User: The target is large ribosomal subunit protein bL21 from Burkholderia mallei.

Target sequence: MYAVIKTGGKQYKVAVGEKLKVEQIPADIDAEITLDQVLAVGEGESIQFGTPLVSGASVKATVVSHGRHAKVTIFKMRRRKHYQKHGGHRQNYTELRIDAINA

Starting antibody Fv, numbered sequentially along each chain: VH: QVQLVESGGGVVQPGRSLRLSCAASGFTISETRMHWVRQAPGKGLEWVAVIFSSVNYTYSVDSVKGRFTISRDNSKNTLFLQMNSLRAEDTAVYYCAKRLSDSGSPYVMDVWGQGTTVTVSS VL: QSVLTQPPSVSAAPGQKVTISCSGSSSNIDSYEVSWYQQLPGTAPKLLIYDDDERDSGIPDRFSGSKSGTSTTLGITGLQTGDEADYYCGTWSGSGSVWVFGGGTKLTVL

The predicted pose of the binder on its target:
Amino acid sequence: MYAVIKTGGKQYKVAVGEKLKVEQIPADIDAEITLDQVLAVGEGESIQFGTPLVSGASVKATVVSHGRHAKVTIFKMRRRKHYQKHGGHRQNYTELRIDAINA
Amino acid sequence: QVQLVESGGGVVQPGRSLRLSCAASGFTISETRMHWVRQAPGKGLEWVAVIFSSVNYTYSVDSVKGRFTISRDNSKNTLFLQMNSLRAEDTAVYYCAKRLSDSGSPYVMDVWGQGTTVTVSS
Amino acid sequence: QSVLTQPPSVSAAPGQKVTISCSGSSSNIDSYEVSWYQQLPGTAPKLLIYDDDERDSGIPDRFSGSKSGTSTTLGITGLQTGDEADYYCGTWSGSGSVWVFGGGTKLTVL
Repeated sequence: MYAVIKTGGKQYKVAVGEKLKVEQIPADIDAEITLDQVLAVGEGESIQFGTPLVSGASVKATVVSHGRHAKVTIFKMRRRKHYQKHGGHRQNYTELRIDAINA
Repeated sequence: QVQLVESGGGVVQPGRSLRLSCAASGFTISETRMHWVRQAPGKGLEWVAVIFSSVNYTYSVDSVKGRFTISRDNSKNTLFLQMNSLRAEDTAVYYCAKRLSDSGSPYVMDVWGQGTTVTVSS
Repeated sequence: QSVLTQPPSVSAAPGQKVTISCSGSSSNIDSYEVSWYQQLPGTAPKLLIYDDDERDSGIPDRFSGSKSGTSTTLGITGLQTGDEADYYCGTWSGSGSVWVFGGGTKLTVL
């Protein structure tokens, strides 16, 4: 069984026992978090798609760690600007372990 | 056009409760982080609370923890701040603010409401 | 005391340049992106600068941001009487696990 979830403007395919890094959540290590934006739930060959969310679906997770991604070059382009920005930013993340998918 | 409009401020006695509302238009409130920020008369800005867009998690500063609850009603596209056990030091203008979606920081507040005034006095 | 330290006030004549400093620590300004907010008298705050040095949409290029170590600076050139306002820096505090604003700087244009 897997779920497709949306958090921090990104989509993730997750299964129980997997870890993922999401946009920082300032919760304590070992805190329980519920991810409530579930776009799809799959099991075997069956897929349930949301419109846009699967009604009543949620994903429970535990906070494992907090950290920062490796430094990356930020590429920014705006319609009224004609330059590229070559600065480094390290995005903060929270690592979650998926504990349950409730459909 | 993105817009935030606060309401529900007023004059209340210490120990009483008050609920603030922040009506959002031009975006879906459940898709971004929302904040409450307050400003006591003649003082600076103080961040109060945040509600997360995709997780069932809220966070607030220690001075209001246990007394204030941030929440939202997605069907009304409205953010709330329930303020219980009000104290004189809670007297302030209360602003709601929206996270800037394209920022590298998840806490940048790009659109602010006009504010609603809460006065706690005996 | 505010976690982020700003001068209480600065002043300059129209047409001049002013800088507003914001000092913090390795657990905030040095580690996290800074944003700057303008509050005109009697109005809500307005975002000027985010991600240390990016201007928000519609902000004139005479406003600029910079960061070096634990210190950040808002620069305003070509001062206008309409720039008279309170200015706040803001960032995440890693040590406090909270968003913090500086104490604010009142800019007077004389």

Reply: All structures and binding effects here are computed predictions that only experiments could confirm.

User: What does heavy F52Q/S54D do in CDR-H2?

Reply: This mutant is predicted to bind slightly more weakly, so the starting design remains the parent. Heavy Phe52 rests against target Ile25 and Pro26, which glutamine only grazes. Heavy Asp54 keeps serine's hydrogen bond to target Thr7 but trades a backbone bond with Asp36 for one to Gly8. Lost hydrophobic packing may be the cost.

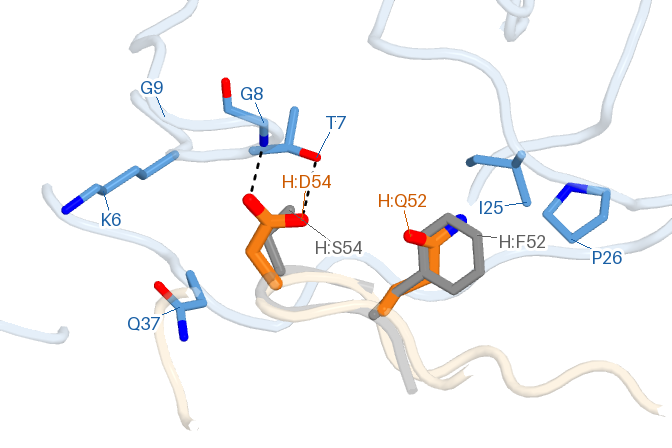
Heavy F52Q/S54D near target Thr7, Ile25 and Pro26, with old side chains gray, new ones orange and target residues blue. Throughout, dashed lines are the polar contacts of just the one model drawn; some don't hold up in repeat predictions, and the text doesn't count them.

User: And heavy S54D alone?

Reply: Predicted binding is about unchanged, and the parent stays. The aspartate again bonds to target Thr7 and Gly8, but lies near the like-charged Glu23, perhaps cancelling any benefit. This points to F52Q as the source of the previous small loss.

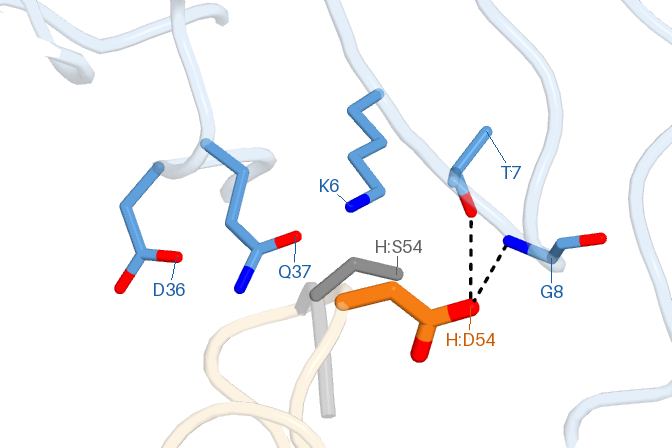
Heavy S54D beside target Thr7, Gly8 and Asp36.

User: What about heavy N56H with light E54Q, in each chain's second CDR?

Reply: The pair leaves predicted binding much the same and is not kept. Heavy His56 preserves asparagine's backbone hydrogen bond with target Thr34. Light Gln54 gives up a salt bridge to target Lys85 for a hydrogen bond to His86, possibly an even exchange.

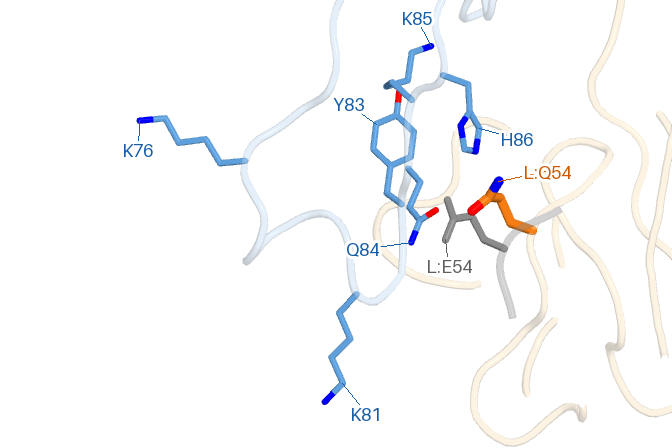
Light E54Q near target Gln84, Lys85 and His86.

User: How does heavy R33W/T58S fare, in CDR-H1 and CDR-H2?

Reply: It is predicted to impair binding greatly and is dropped. In the parent, heavy Arg33 forms a salt bridge with target Glu23 and bonds to the Gln24 backbone, while heavy Thr58 makes no stable contact. The mutant cannot be placed reliably, so blaming the lost positive charge is an inference.

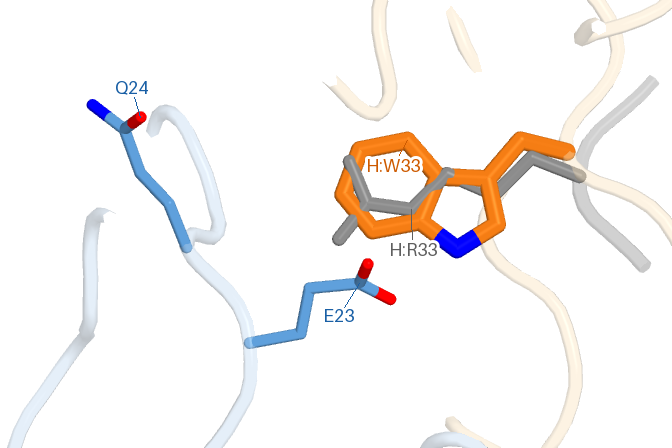
Heavy R33W with target Glu23 and Gln24.

User: What happens with heavy S53Y/G104N, in CDR-H2 and CDR-H3?

Reply: No real change in binding is predicted, so the parent stands. Heavy Tyr53 bonds to the backbone of target Gly8 and Gly9, where serine's backbone bonded to Gln37. Heavy Asn104 hydrogen-bonds to target His89 and Gln91, whereas glycine only brushed Gln91. Such polar contacts may merely repay the cost of displacing water.

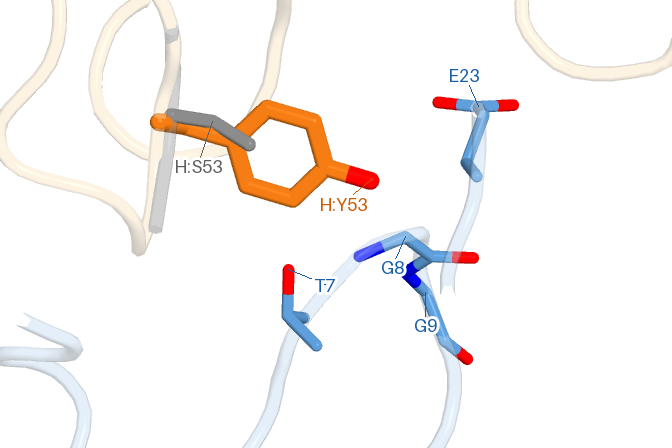
Heavy S53Y beside target Gly8 and Gly9.

User: And heavy P106F in CDR-H3, with light Y32Q in CDR-L1?

Reply: This mutant is predicted to bind more tightly and becomes the parent. Heavy Pro106 lay against target Glu23, while phenylalanine covers Gln24 and Pro26. Light Gln32 hydrogen-bonds to target Asn92, which tyrosine leaned on, and light Glu33 gains a salt bridge to target Arg68. An aromatic ring suits proline's nonpolar surface, though neither edit can be credited alone.

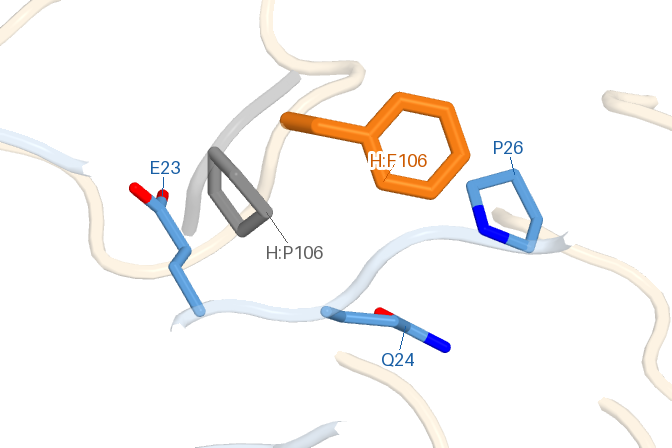
Heavy P106F near target Glu23, Gln24 and Pro26.

User: What does heavy N56R/Y57T do in CDR-H2?

Reply: Much weaker binding is predicted, and neither edit is kept. Heavy Asn56 hydrogen-bonds to the backbone of target Thr34, while heavy Tyr57 spreads over target Ile25, Pro26, Ala27 and Ile33. Threonine is probably too small to cover that patch, but the mutant has no dependable modelled arrangement and either edit could be responsible.

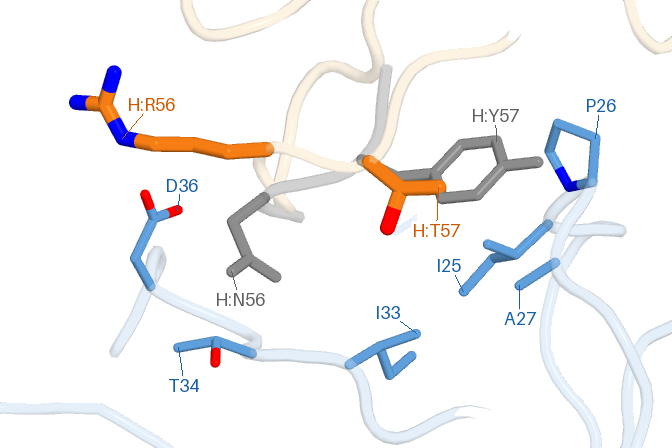
Heavy N56R/Y57T with target Ile25, Pro26, Ile33 and Thr34.

User: What about heavy R33K?

Reply: It is predicted to improve binding and is carried forward. Lysine keeps arginine's salt bridge to target Glu23, and the backbone of light Ser31 gains a hydrogen bond to target Asn92. The smaller charged group may let the antibody settle better while still pairing with the acid.

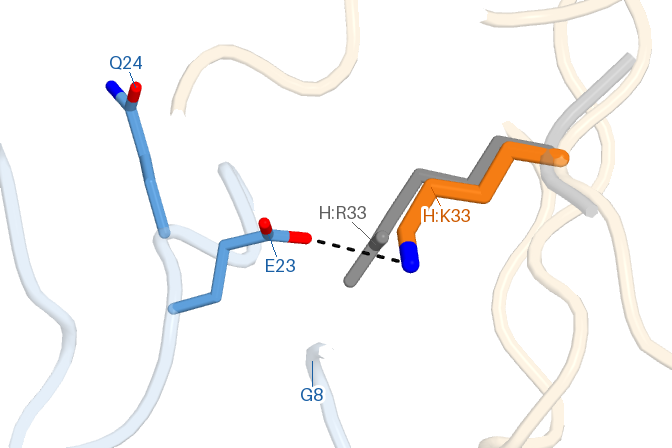
Heavy R33K beside target Glu23 and Gln24.

User: How about heavy N56L with light E54F?

Reply: The mutant is predicted to bind more weakly, so the parent is unchanged. Heavy Leu56 retains the backbone pairing with target Thr34 but cannot make asparagine's side-chain hydrogen bond. Light Phe54 lies against target Arg78 and Arg79, where glutamate had only glancing contacts elsewhere. Both edits put nonpolar groups in polar surroundings, a plausible cost.

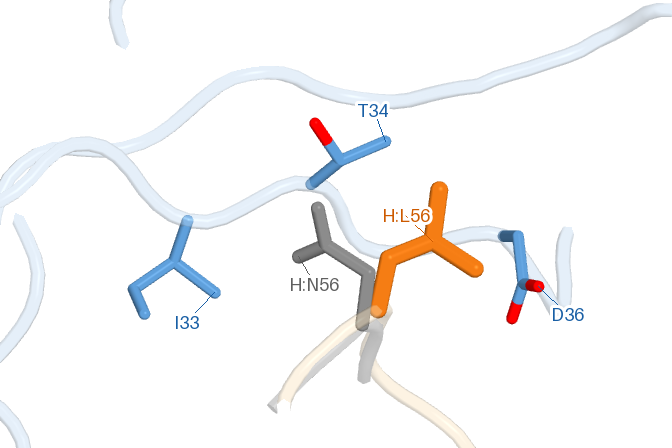
Heavy N56L near target Thr34 and Asp36.

User: And heavy N56R/R99K, in CDR-H2 and CDR-H3?

Reply: Together they are predicted to impair binding and are set aside. Heavy Lys99 preserves arginine's salt bridge with target Glu23. Heavy Arg56 gains one with target Asp36 but loses the side-chain bond to Thr34. That bond may matter more than the new charge pair, although R99K could contribute.

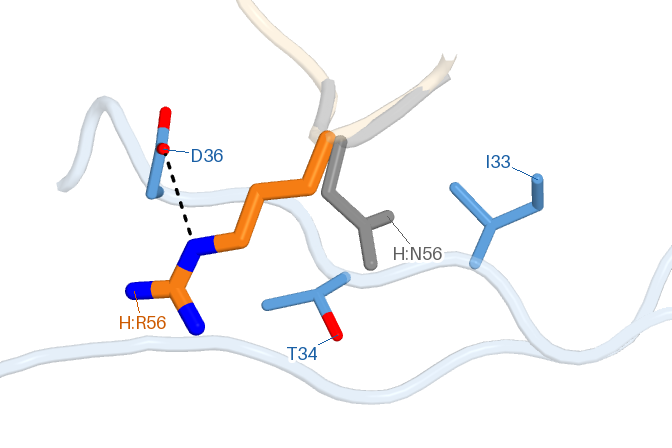
Heavy N56R beside target Thr34 and Asp36.

User: What does heavy S54R do?

Reply: It is predicted to bind far more weakly and is discarded. Serine's hydrogen bond to target Thr7 disappears. Heavy Val55 also loses target Ile25 and Leu35, and heavy Asn56 loses its backbone pairing with target Thr34. The long arginine seems to push CDR-H2 out of place.

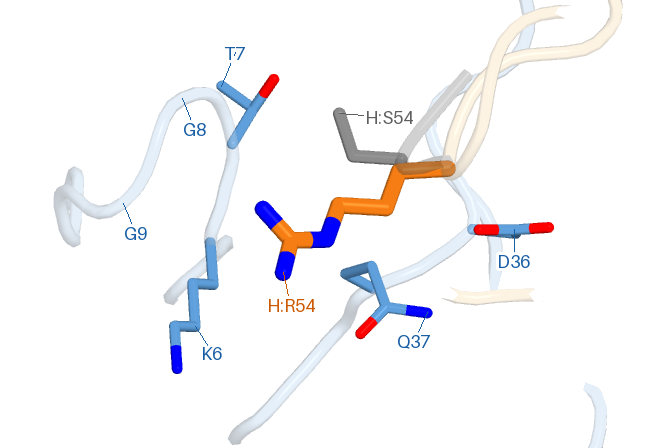
Heavy S54R near target Thr7, Asp36 and Gln37.

User: What about heavy S54D/Y59S, both in CDR-H2?

Reply: Tighter binding is predicted, making this the new parent. Heavy Asp54 holds on to target Thr7 and Gln37 and bonds to the Gly8 backbone in place of Asp36. Neither tyrosine nor serine at heavy 59 makes a lasting contact here. Since S54D alone was neutral in the starting design, the gain may depend on Y59S or on the intervening edits; the contacts do not settle which.

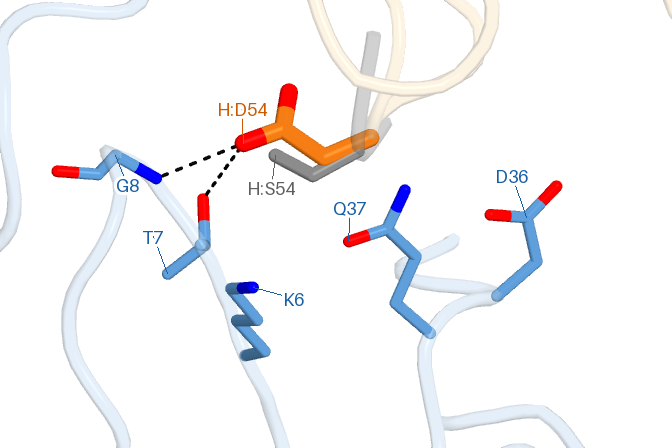
Heavy S54D with target Thr7, Gly8 and Gln37.

User: And heavy N56R by itself?

Reply: This edit is predicted to impair binding severely, so asparagine stays. No trustworthy placement emerges to show what arginine touches. The likely cost is asparagine's compact, hydrogen-bonded fit against target Thr34, and the result cautions against blaming Y57T or R99K for the earlier losses.

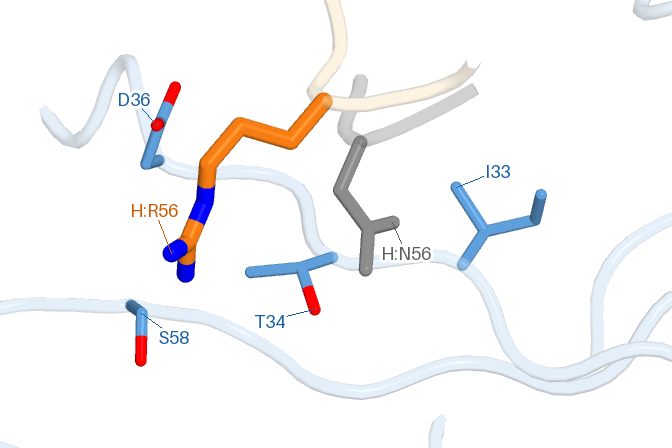
Heavy N56R near target Ile33, Thr34 and Asp36.

User: How does heavy D102Y in CDR-H3 fare with light D53E in CDR-L2?

Reply: Predicted binding holds roughly level, and the parent is retained. Heavy 102 has no consistent target contact before or after. Light Glu53 swaps aspartate's salt bridge with target Lys85 for one with Lys76 and bonds to Gln84. Other light-chain acids reach target Arg79, while the Arg68 bridge is lost. This basic region appears to offer interchangeable partners.

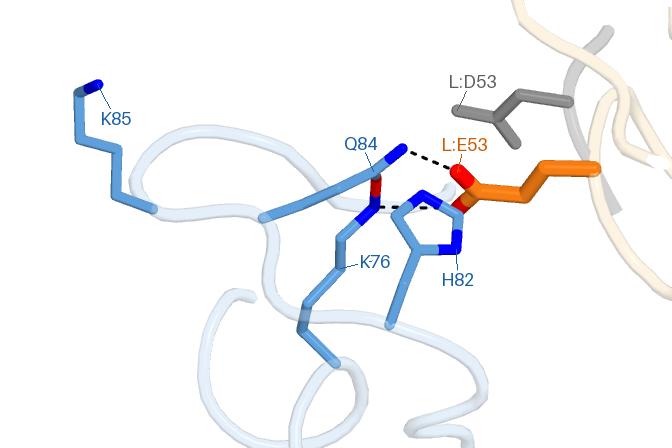
Light D53E among target Lys76, Gln84 and Lys85.

User: What about heavy D54H with light S31W in CDR-L1?

Reply: This mutant is predicted to bind much more weakly and is not adopted. Heavy His54 still touches target Thr7 but loses the hydrogen bonds to it and Gly8. Light Trp31 loses serine's backbone bond to target Asn92 and only skims Arg68. Either loss could matter.

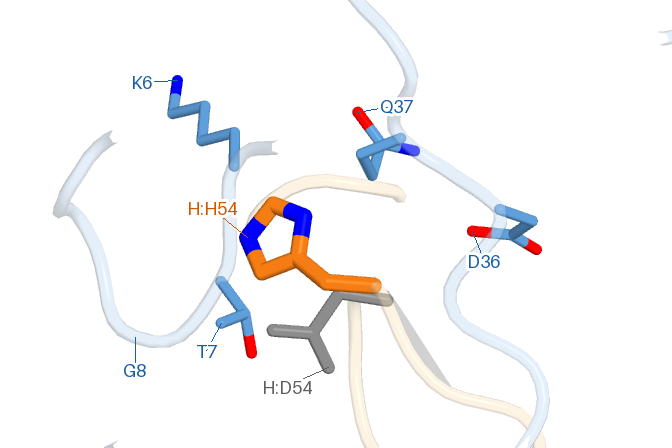
Heavy D54H beside target Lys6, Thr7 and Gly8.

User: And heavy D54Y/S103Y, in CDR-H2 and CDR-H3?

Reply: The pair is predicted to impair binding sharply, leaving the parent in place. Heavy Tyr54 hydrogen-bonds to target Glu23 instead of Thr7 and Gly8. Heavy Tyr103 meets target Gly9, whereas serine hardly reached Glu23. Meanwhile heavy Phe106 leaves target Gln24 and Pro26, suggesting that the added bulk disturbs the wider fit.

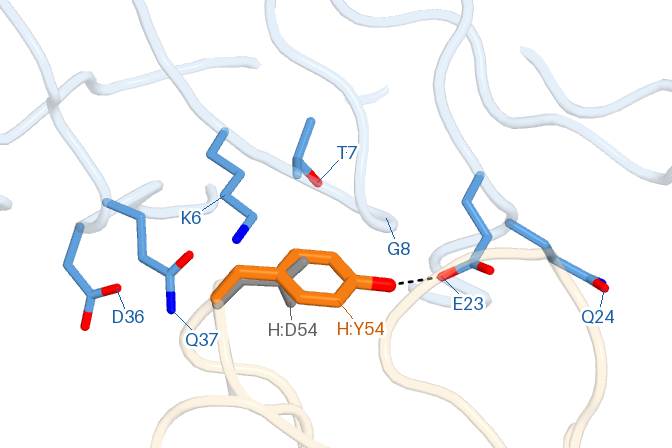
Heavy D54Y near target Thr7, Gly8 and Glu23.

User: Which design is best overall, and what does this target want?

Reply: The best carries heavy R33K/S54D/Y59S/P106F and light Y32Q. It is predicted to bind far more tightly than the start, with a confidently modelled interface.

Final design: VH: QVQLVESGGGVVQPGRSLRLSCAASGFTISETKMHWVRQAPGKGLEWVAVIFSDVNYTSSVDSVKGRFTISRDNSKNTLFLQMNSLRAEDTAVYYCAKRLSDSGSFYVMDVWGQGTTVTVSS VL: QSVLTQPPSVSAAPGQKVTISCSGSSSNIDSQEVSWYQQLPGTAPKLLIYDDDERDSGIPDRFSGSKSGTSTTLGITGLQTGDEADYYCGTWSGSGSVWVFGGGTKLTVL

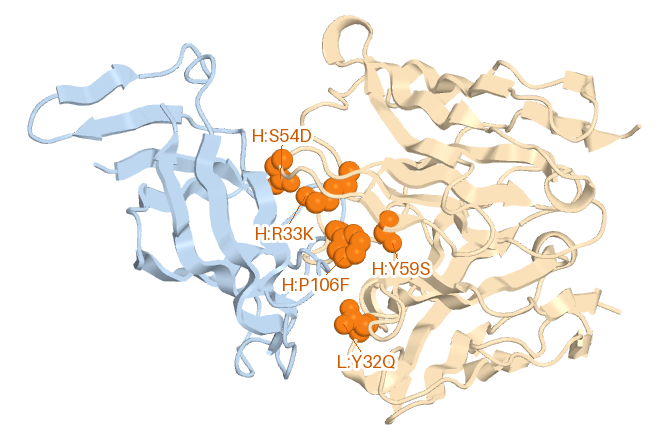
The final complex, with the target pale blue, the binder pale orange and side chains that differ from the start as orange spheres.

The predictions favor aromatic cover around target Pro26, supplied by heavy Phe52, Tyr57 and Phe106 and light Trp92, with heavy Val55 against target Ile25, Ile33 and Leu35. They also favor positive charges beside target Glu23, here heavy Lys33 and Arg99.

Heavy 54 does best with a small side chain that hydrogen-bonds to target Thr7: serine, or aspartate as carried forward with heavy Ser59. Heavy 56 suits asparagine against target Thr34, though histidine appears tolerated. Light Gln32 bonds to target Gln24 in the final model, while light Glu33 and Asp53 pair with target Arg68 and Lys85.

The predictions argue against arginine at heavy 54 or 56 and, less directly, against rings at heavy 54, losing the charge at heavy 33 or thinning the aromatic cover. Mutants that rearrange CDR-L2 contacts along the target's basic stretch show no predicted gain.